# Reading a nanobody loop against a DUF3467 domain

The target is a bacterial DUF3467 domain-containing protein, and the binder is a nanobody, a single-domain antibody fragment of 125 residues.

Target sequence: MTEDSPKRQNAEFPEGRYVNYFKIGYNEFEFILDFGQFYPDENQEAVFHTRIITCPFYSEALLKTLSDSVTRYKKMFSR

Starting nanobody: QVQLVESGGGSVQAGGSLRLSCAASGKTSSLNFYGWFRQAPGKEREGVAALSRSSGGTYYADSVKGRFTVSLDNAKNTVYLQMNSLKPEDTALYYCAAPGKYFWEDPDGWSFDYWGQGTQVTVSA

This is the structural model for those sequences.
Amino acid sequence: MTEDSPKRQNAEFPEGRYVNYFKIGYNEFEFILDFGQFYPDENQEAVFHTRIITCPFYSEALLKTLSDSVTRYKKMFSR
Amino acid sequence: QVQLVESGGGSVQAGGSLRLSCAASGKTSSLNFYGWFRQAPGKEREGVAALSRSSGGTYYADSVKGRFTVSLDNAKNTVYLQMNSLKPEDTALYYCAAPGKYFWEDPDGWSFDYWGQGTQVTVSA
Repeated sequence: MTEDSPKRQNAEFPEGRYVNYFKIGYNEFEFILDFGQFYPDENQEAVFHTRIITCPFYSEALLKTLSDSVTRYKKMFSR
Repeated sequence: QVQLVESGGGSVQAGGSLRLSCAASGKTSSLNFYGWFRQAPGKEREGVAALSRSSGGTYYADSVKGRFTVSLDNAKNTVYLQMNSLKPEDTALYYCAAPGKYFWEDPDGWSFDYWGQGTQVTVSA
């Protein structure tokens, strides 16, 4: 009996959250991805509203996938 | 809680050497990374050198590579910056810094949890 790959399913998502700023924290065991909004008119202050915690392995996978996606985006839409 | 205190700054003529010290106290067992930074008058603070305690790896800005050496004395919880072949452009306030539980970065650069008050280095022509 062959082992099948798991199916990908979408849960219902609440409203998306807009971000235009971030900070990345890491140590030996985990990465923290904090997302928020930068407000240039308010003494250039950043306000973070979402924290994602993951491990170094999945952070590396995210980096590769995001990098590839941005590369394809530029090819599709840079006119 | 961690406190960092720099020392060893001073005035020296170009070509001279200085050794900066950064003594760490408090809950220092959790510190896995130390950085040296500097800020000249009217300029932004810049990274100079760094050391990872866990890997022993060292990192240097291009402007100081080959002239500066960072090292750690674990028994004394003290990080050193040996500065050789000093130039007038090395004149700055030098800071020791360390992350806490996490090393933080954002699009505008690095952010560390603990900073010393700085020690002045002045290099005359």

Residues are numbered sequentially along each chain, not by an antibody scheme. The structures and the outcomes below both come from computation, so every statement about binding is a prediction, not a measurement.

The modelled site centres on a target stretch from Y21 to N27, with E30, I32 and D34 close by. It offers aromatic rings (Y21, F22, Y26), a greasy side chain (I24), a positive charge (K23) and some polar or acidic groups (N27, E30, D34).

The nanobody meets it mainly with its third binding loop, CDR3. At the start, binder F103 and E105 form backbone-to-backbone hydrogen bonds with target Y26 and I24. Binder W104 lies across K23, I24, G25, I32 and D34, while D106, P107 and D108 sit near Y21. Each candidate below changes the best design so far, called the reference.

## Y to N at position 102

Binder Y102, in CDR3, lay against target G25, Y26, N27, E30 and I32 and hydrogen-bonded to E30. The substitution swapped this large aromatic residue for a small polar one.

The candidate was predicted to bind more tightly and became the new reference. N102 kept contact with Y26 and gained a hydrogen bond to N27, while binder F33, in CDR1, now reached Y26 and N27. A compact polar side chain may suit the neighbourhood of N27 better, although much of the tyrosine's contact was lost.

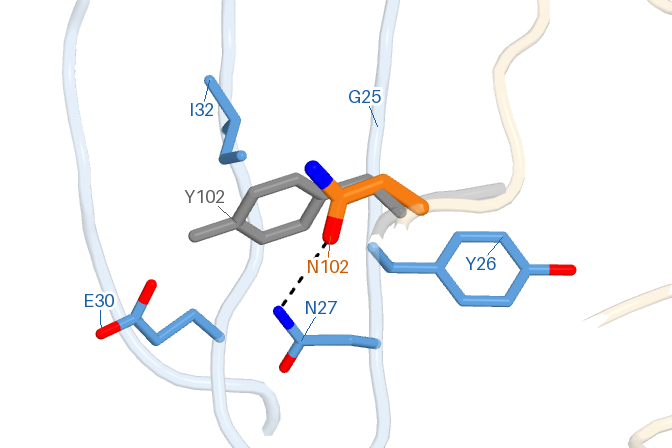
Y to N at position 102, with the old side chain in gray, the new one in orange and target residues including Y26, N27 and E30 in blue. Dashes in these pictures mark polar contacts in a single prediction; only those that persist from model to model count as bonds in the text.

## N to H at position 102, with D to L at position 108

In the reference, N102 touched target Y26 and hydrogen-bonded to N27, and D108 hydrogen-bonded to Y21. This candidate placed histidine at 102 and leucine at 108.

The modelled interaction got weaker, so the reference stayed. H102 actually reached more of the target, with hydrogen bonds to N27 and E30, but L108 only brushed Y21 and F33 lost its contacts. Leucine cannot replace aspartate's side-chain hydrogen bond, which may have contributed. The two changes came together, so neither can be blamed alone.

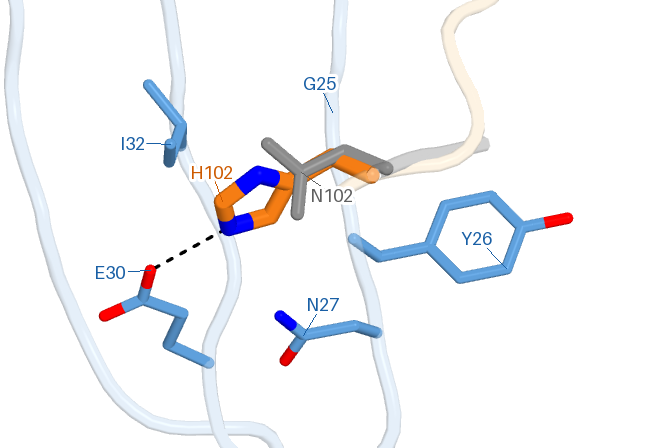
N to H at position 102, shown with target residues G25, Y26, N27, E30 and I32.

## P to G at position 99, with D to R at position 108

Binder P99, early in CDR3, had no steady contact with the target. D108 still hydrogen-bonded to target Y21. Here glycine replaced the proline, and a long, positively charged arginine replaced the aspartate.

By the score this candidate was superior, and it became the reference. G99 still touched nothing steadily, and R108 made only light contact with Y21, F38 and Q44. F33 again lost its contacts with Y26 and N27. The contacts do not explain the gain, and the pairing leaves open which change mattered.

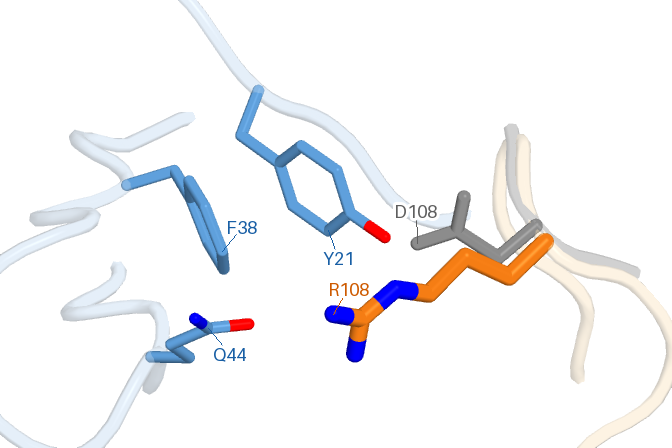
D to R at position 108, near target residues Y21, F38 and Q44.

## F to L at position 33

Binder F33, in CDR1, made only slight contact with target Y26 in the reference. Leucine is also greasy but has no aromatic ring.

The substitution was predicted to be strongly deleterious, and the reference was kept. L33 had no steady contact with the target. Losing an aromatic ring near Y26 may be part of the reason, but so light a contact hardly accounts for so large a drop.

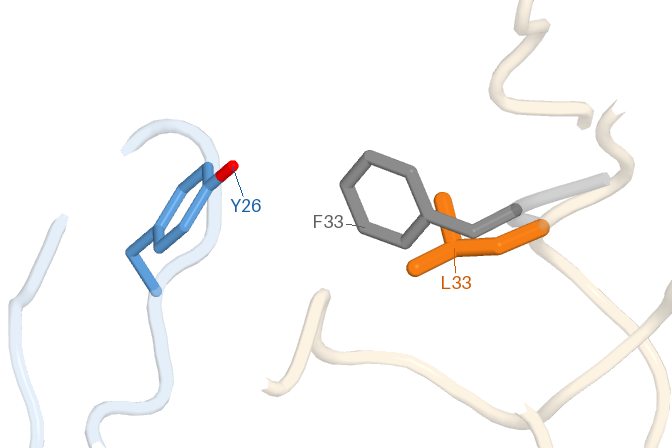
F to L at position 33, with target residue Y26.

## Y to F at position 34

Next door in CDR1, binder Y34 had no steady contact with the target. Changing it to phenylalanine removed a hydroxyl group and kept the ring.

This was predicted to be neutral, and the reference did not change. F34 made no steady contact either. The tyrosine's hydroxyl appears to matter little for binding in the model, as might be expected away from the interface.

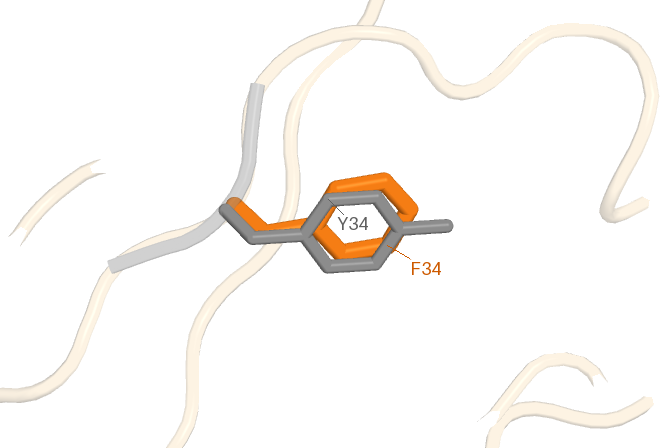
Y to F at position 34, where no target residue is close enough to be drawn.

## E to I at position 105

Binder E105, in the middle of CDR3, held target I24 through a backbone-to-backbone hydrogen bond. The substitution left the backbone in place but exchanged a negatively charged side chain for a greasy one.

The candidate was predicted to bind more weakly, and the reference stood. The backbone bond to I24 survived, so its loss cannot be the cause. What did disappear was the glutamate's negative charge, which may be favoured here.

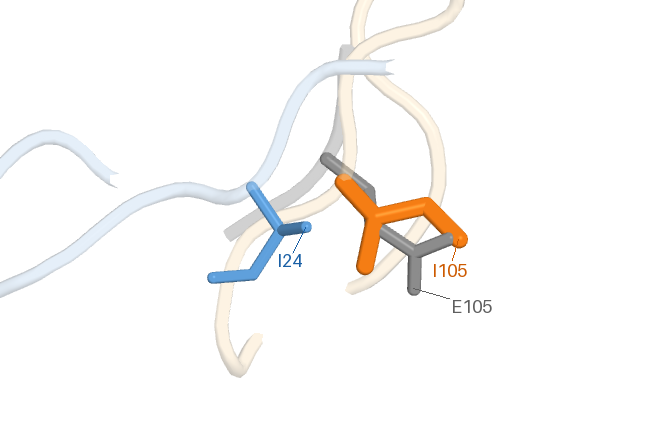
E to I at position 105, beside target residue I24.

## D to M at position 106

Binder D106 hydrogen-bonded to target Y21 and lay against Y21 and K23. Methionine is longer, uncharged and greasy.

The modelled interaction became much weaker, and the reference was retained. The variant could not be placed reliably on the target, so its contacts cannot be read. A plausible reason is the loss of a negative charge beside the positively charged K23.

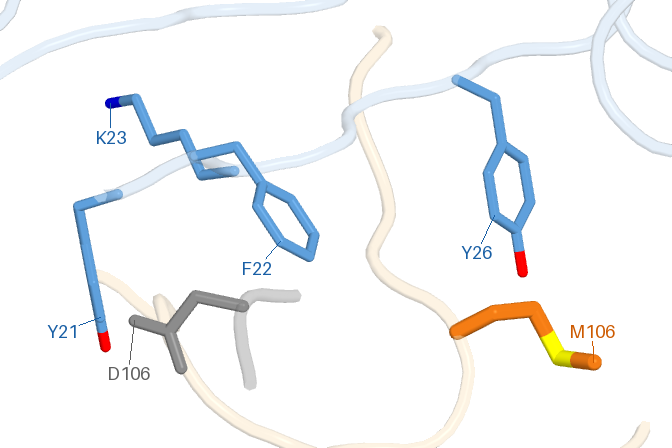
D to M at position 106, laid onto the earlier design's pose, with target residues Y21, F22, K23 and Y26.

## E to Y at position 105

E105 still had its backbone bond to target I24. This time the replacement was tyrosine, which is bulky and aromatic but can still form side-chain hydrogen bonds.

By the score the candidate was far inferior, leaving the reference in place. As with isoleucine, the backbone bond to I24 remained. Tyrosine also lacks glutamate's charge, and its bulk may add to the penalty.

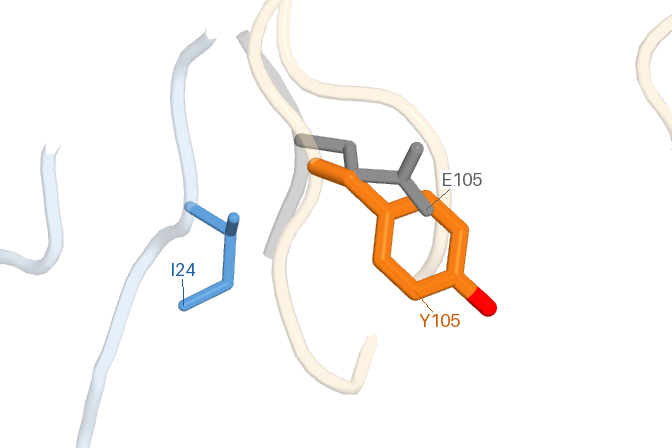
E to Y at position 105, beside target residue I24.

## P to M at position 107

Binder P107 rested against target Y21 and F22. Methionine is a flexible, greasy alternative to the rigid proline.

The change made almost no difference to predicted binding, and the reference remained. M107 rested against the same two aromatic residues. That fits a spot where a nonpolar surface matters more than the proline itself.

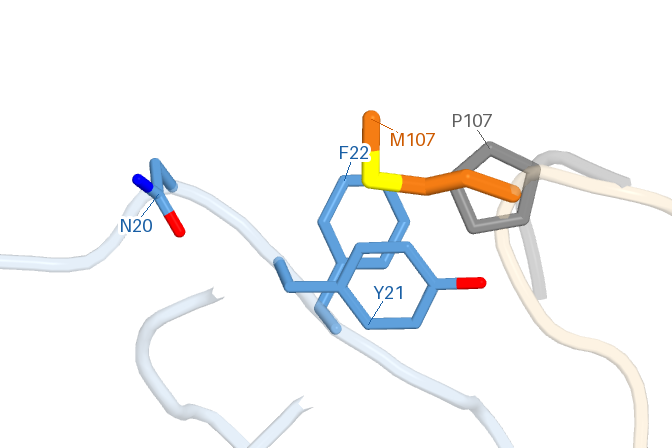
P to M at position 107, with target residues N20, Y21 and F22.

## E to H at position 105

Position 105 was changed again, with E105 still joined to target I24 through its backbone. Histidine brought a ring that is usually mostly uncharged at neutral pH.

This one was predicted to be deleterious, and the reference held. H105 kept the backbone bond and even added side-chain contact with I24. More contact did not compensate, which again is consistent with a preference for glutamate's negative charge.

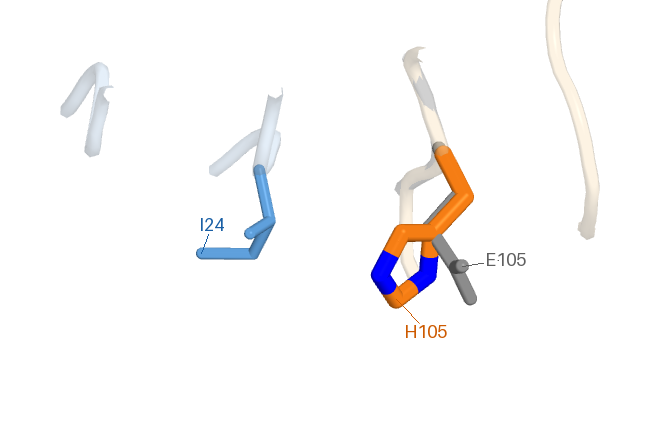
E to H at position 105, against target residue I24.

## D to E at position 106

Binder D106 hydrogen-bonded to target Y21 and lay against Y21 and K23. Glutamate carries the same negative charge on a slightly longer side chain.

The modelled interaction got stronger, and this candidate became the reference. E106 kept all of those contacts, while neighbouring E105 gained a hydrogen bond to target Y26. The extra length may let the charge sit better beside K23.

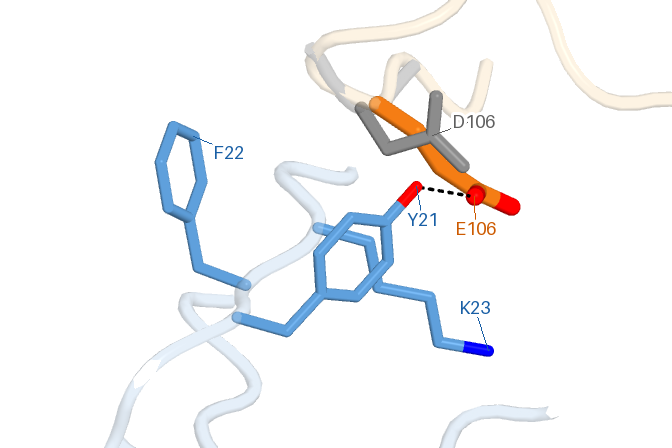
D to E at position 106, with target residues Y21, F22 and K23.

## F to Y at position 103, with P to S at position 107

Binder F103 lay against target Y26 and shared a backbone-to-backbone hydrogen bond with it. P107 rested against Y21 and F22. The candidate added a hydroxyl to the ring at 103 and put a small polar serine at 107.

It was predicted to bind far more weakly, so the reference was unchanged. The model gave no dependable placement, and new contacts cannot be described. Both changes add polarity where the old residues offered greasy surface, but their effects cannot be separated.

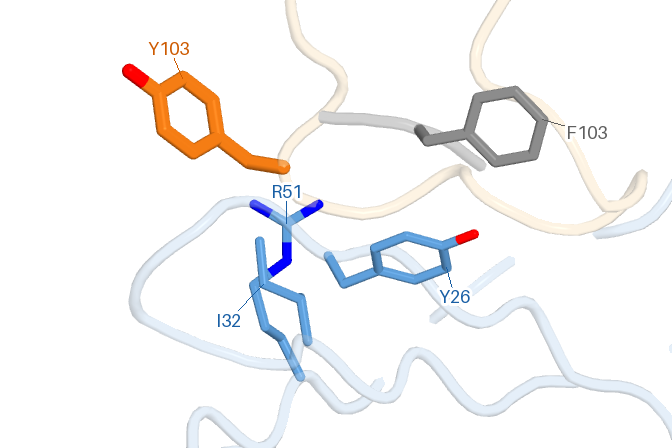
F to Y at position 103, laid onto the earlier design's pose, with target residues Y26, I32 and R51.

## F to V at position 103, with W to F at position 104

F103 had the same contacts with target Y26. Its neighbour W104 covered K23, I24, G25, I32 and D34. Both substitutions kept a greasy residue but made it smaller.

The pair was strongly deleterious by prediction, and the reference stayed. Again the complex was not modelled reliably enough to read contacts. Lost aromatic surface is a reasonable suspect, without showing which position matters more.

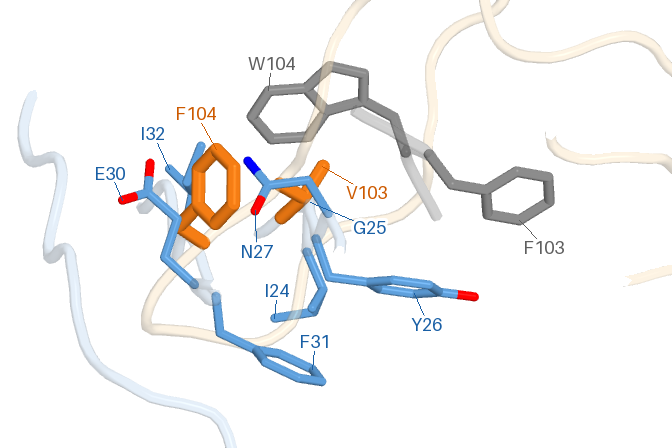
F to V at position 103 and W to F at position 104, laid onto the earlier design's pose, with target residues including I24, Y26 and I32.

## K to S at position 101, with P to S at position 107

Binder K101 lightly touched target Y26, N27 and E30, and P107 rested against Y21 and F22. Serine replaced both.

The modelled interaction was much weaker, and the reference was kept. S101 no longer reached E30, and S107 had only slight contact with Y21. The pair gave up a positive charge near an acidic residue and a nonpolar surface near two aromatic ones; either loss could contribute.

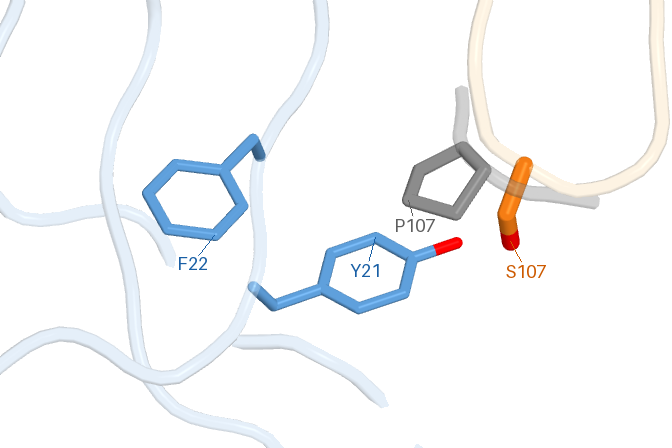
P to S at position 107, with target residues Y21 and F22.

## E to Y at position 105, in the newer reference

This repeated an earlier substitution, now alongside E106. In this setting, E105 had both its backbone bond to target I24 and a hydrogen bond to Y26.

Once more the candidate was far inferior by the score, and the reference survived. Y105 kept the backbone bond but lost the hydrogen bond to Y26. The missing charge remains a consistent explanation, now joined by a lost polar contact.

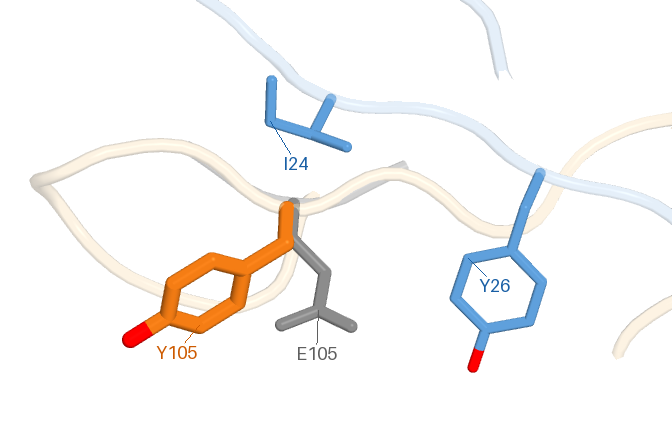
E to Y at position 105, with target residues I24 and Y26.

## F to L at position 103, with P to Q at position 107

F103 lay against target Y26 and bonded to its backbone, while P107 rested against Y21 and F22. Leucine removed the ring at 103, and glutamine brought a polar side chain to 107.

Predicted binding was far weaker, and the reference was not replaced. L103 kept both kinds of contact with Y26, and F33 gained contact with N27, but Q107 only skimmed F22. Less nonpolar contact at 107 and the lost ring at 103 are both possible causes.

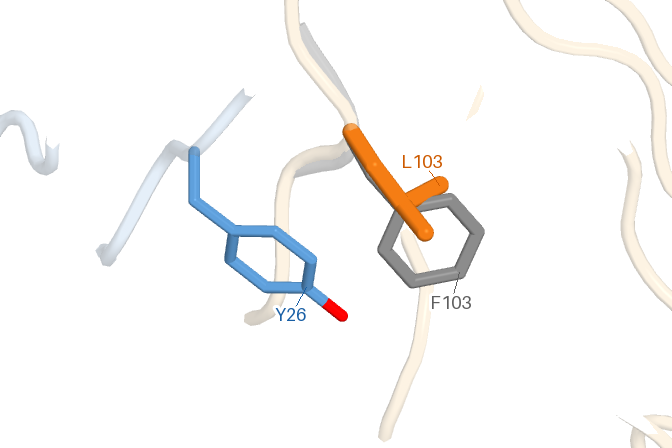
F to L at position 103, with target residue Y26.

## The final design

The last reference is the overall best. It carries G99, N102, E106 and R108, and is predicted to bind far more tightly than the starting nanobody, though confidence in its modelled interface is only moderate.

Final nanobody: QVQLVESGGGSVQAGGSLRLSCAASGKTSSLNFYGWFRQAPGKEREGVAALSRSSGGTYYADSVKGRFTVSLDNAKNTVYLQMNSLKPEDTALYYCAAGGKNFWEEPRGWSFDYWGQGTQVTVSA

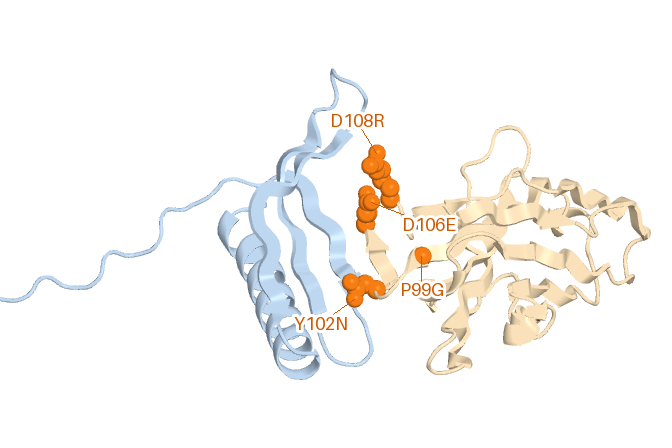
The whole final complex, with the target in pale blue, the binder in pale orange and the side chains that differ from the start as orange spheres.

## What this target wants from a binder

The predictions favor a CDR3 that keeps its backbone bonds to target I24 and Y26 and puts the right side chain at each step. Binder position 105 gives the clearest lesson: glutamate outperformed isoleucine, histidine and tyrosine, although all of them kept the backbone bond. Position 106 also favors a negative charge near K23, with glutamate ahead of aspartate and methionine far behind.

At 102, asparagine beat tyrosine directly; histidine also fell short, but only alongside a change at 108. Position 107 accepts proline or methionine against Y21 and F22. Serine and glutamine there appeared only in failed pairs, so avoiding polar residues is sensible but unproven.

Keeping F103 and W104 is the cautious choice, since every change to them came in a pair that did much worse. K101 deserves similar caution. Arginine at 108 and glycine at 99 arrived together, so their separate value is unknown. Outside CDR3, F33 is worth keeping, while Y34 tolerates phenylalanine.

Above all, more contact is not always better: histidine gained contacts at both 102 and 105, yet neither candidate improved the predicted binding.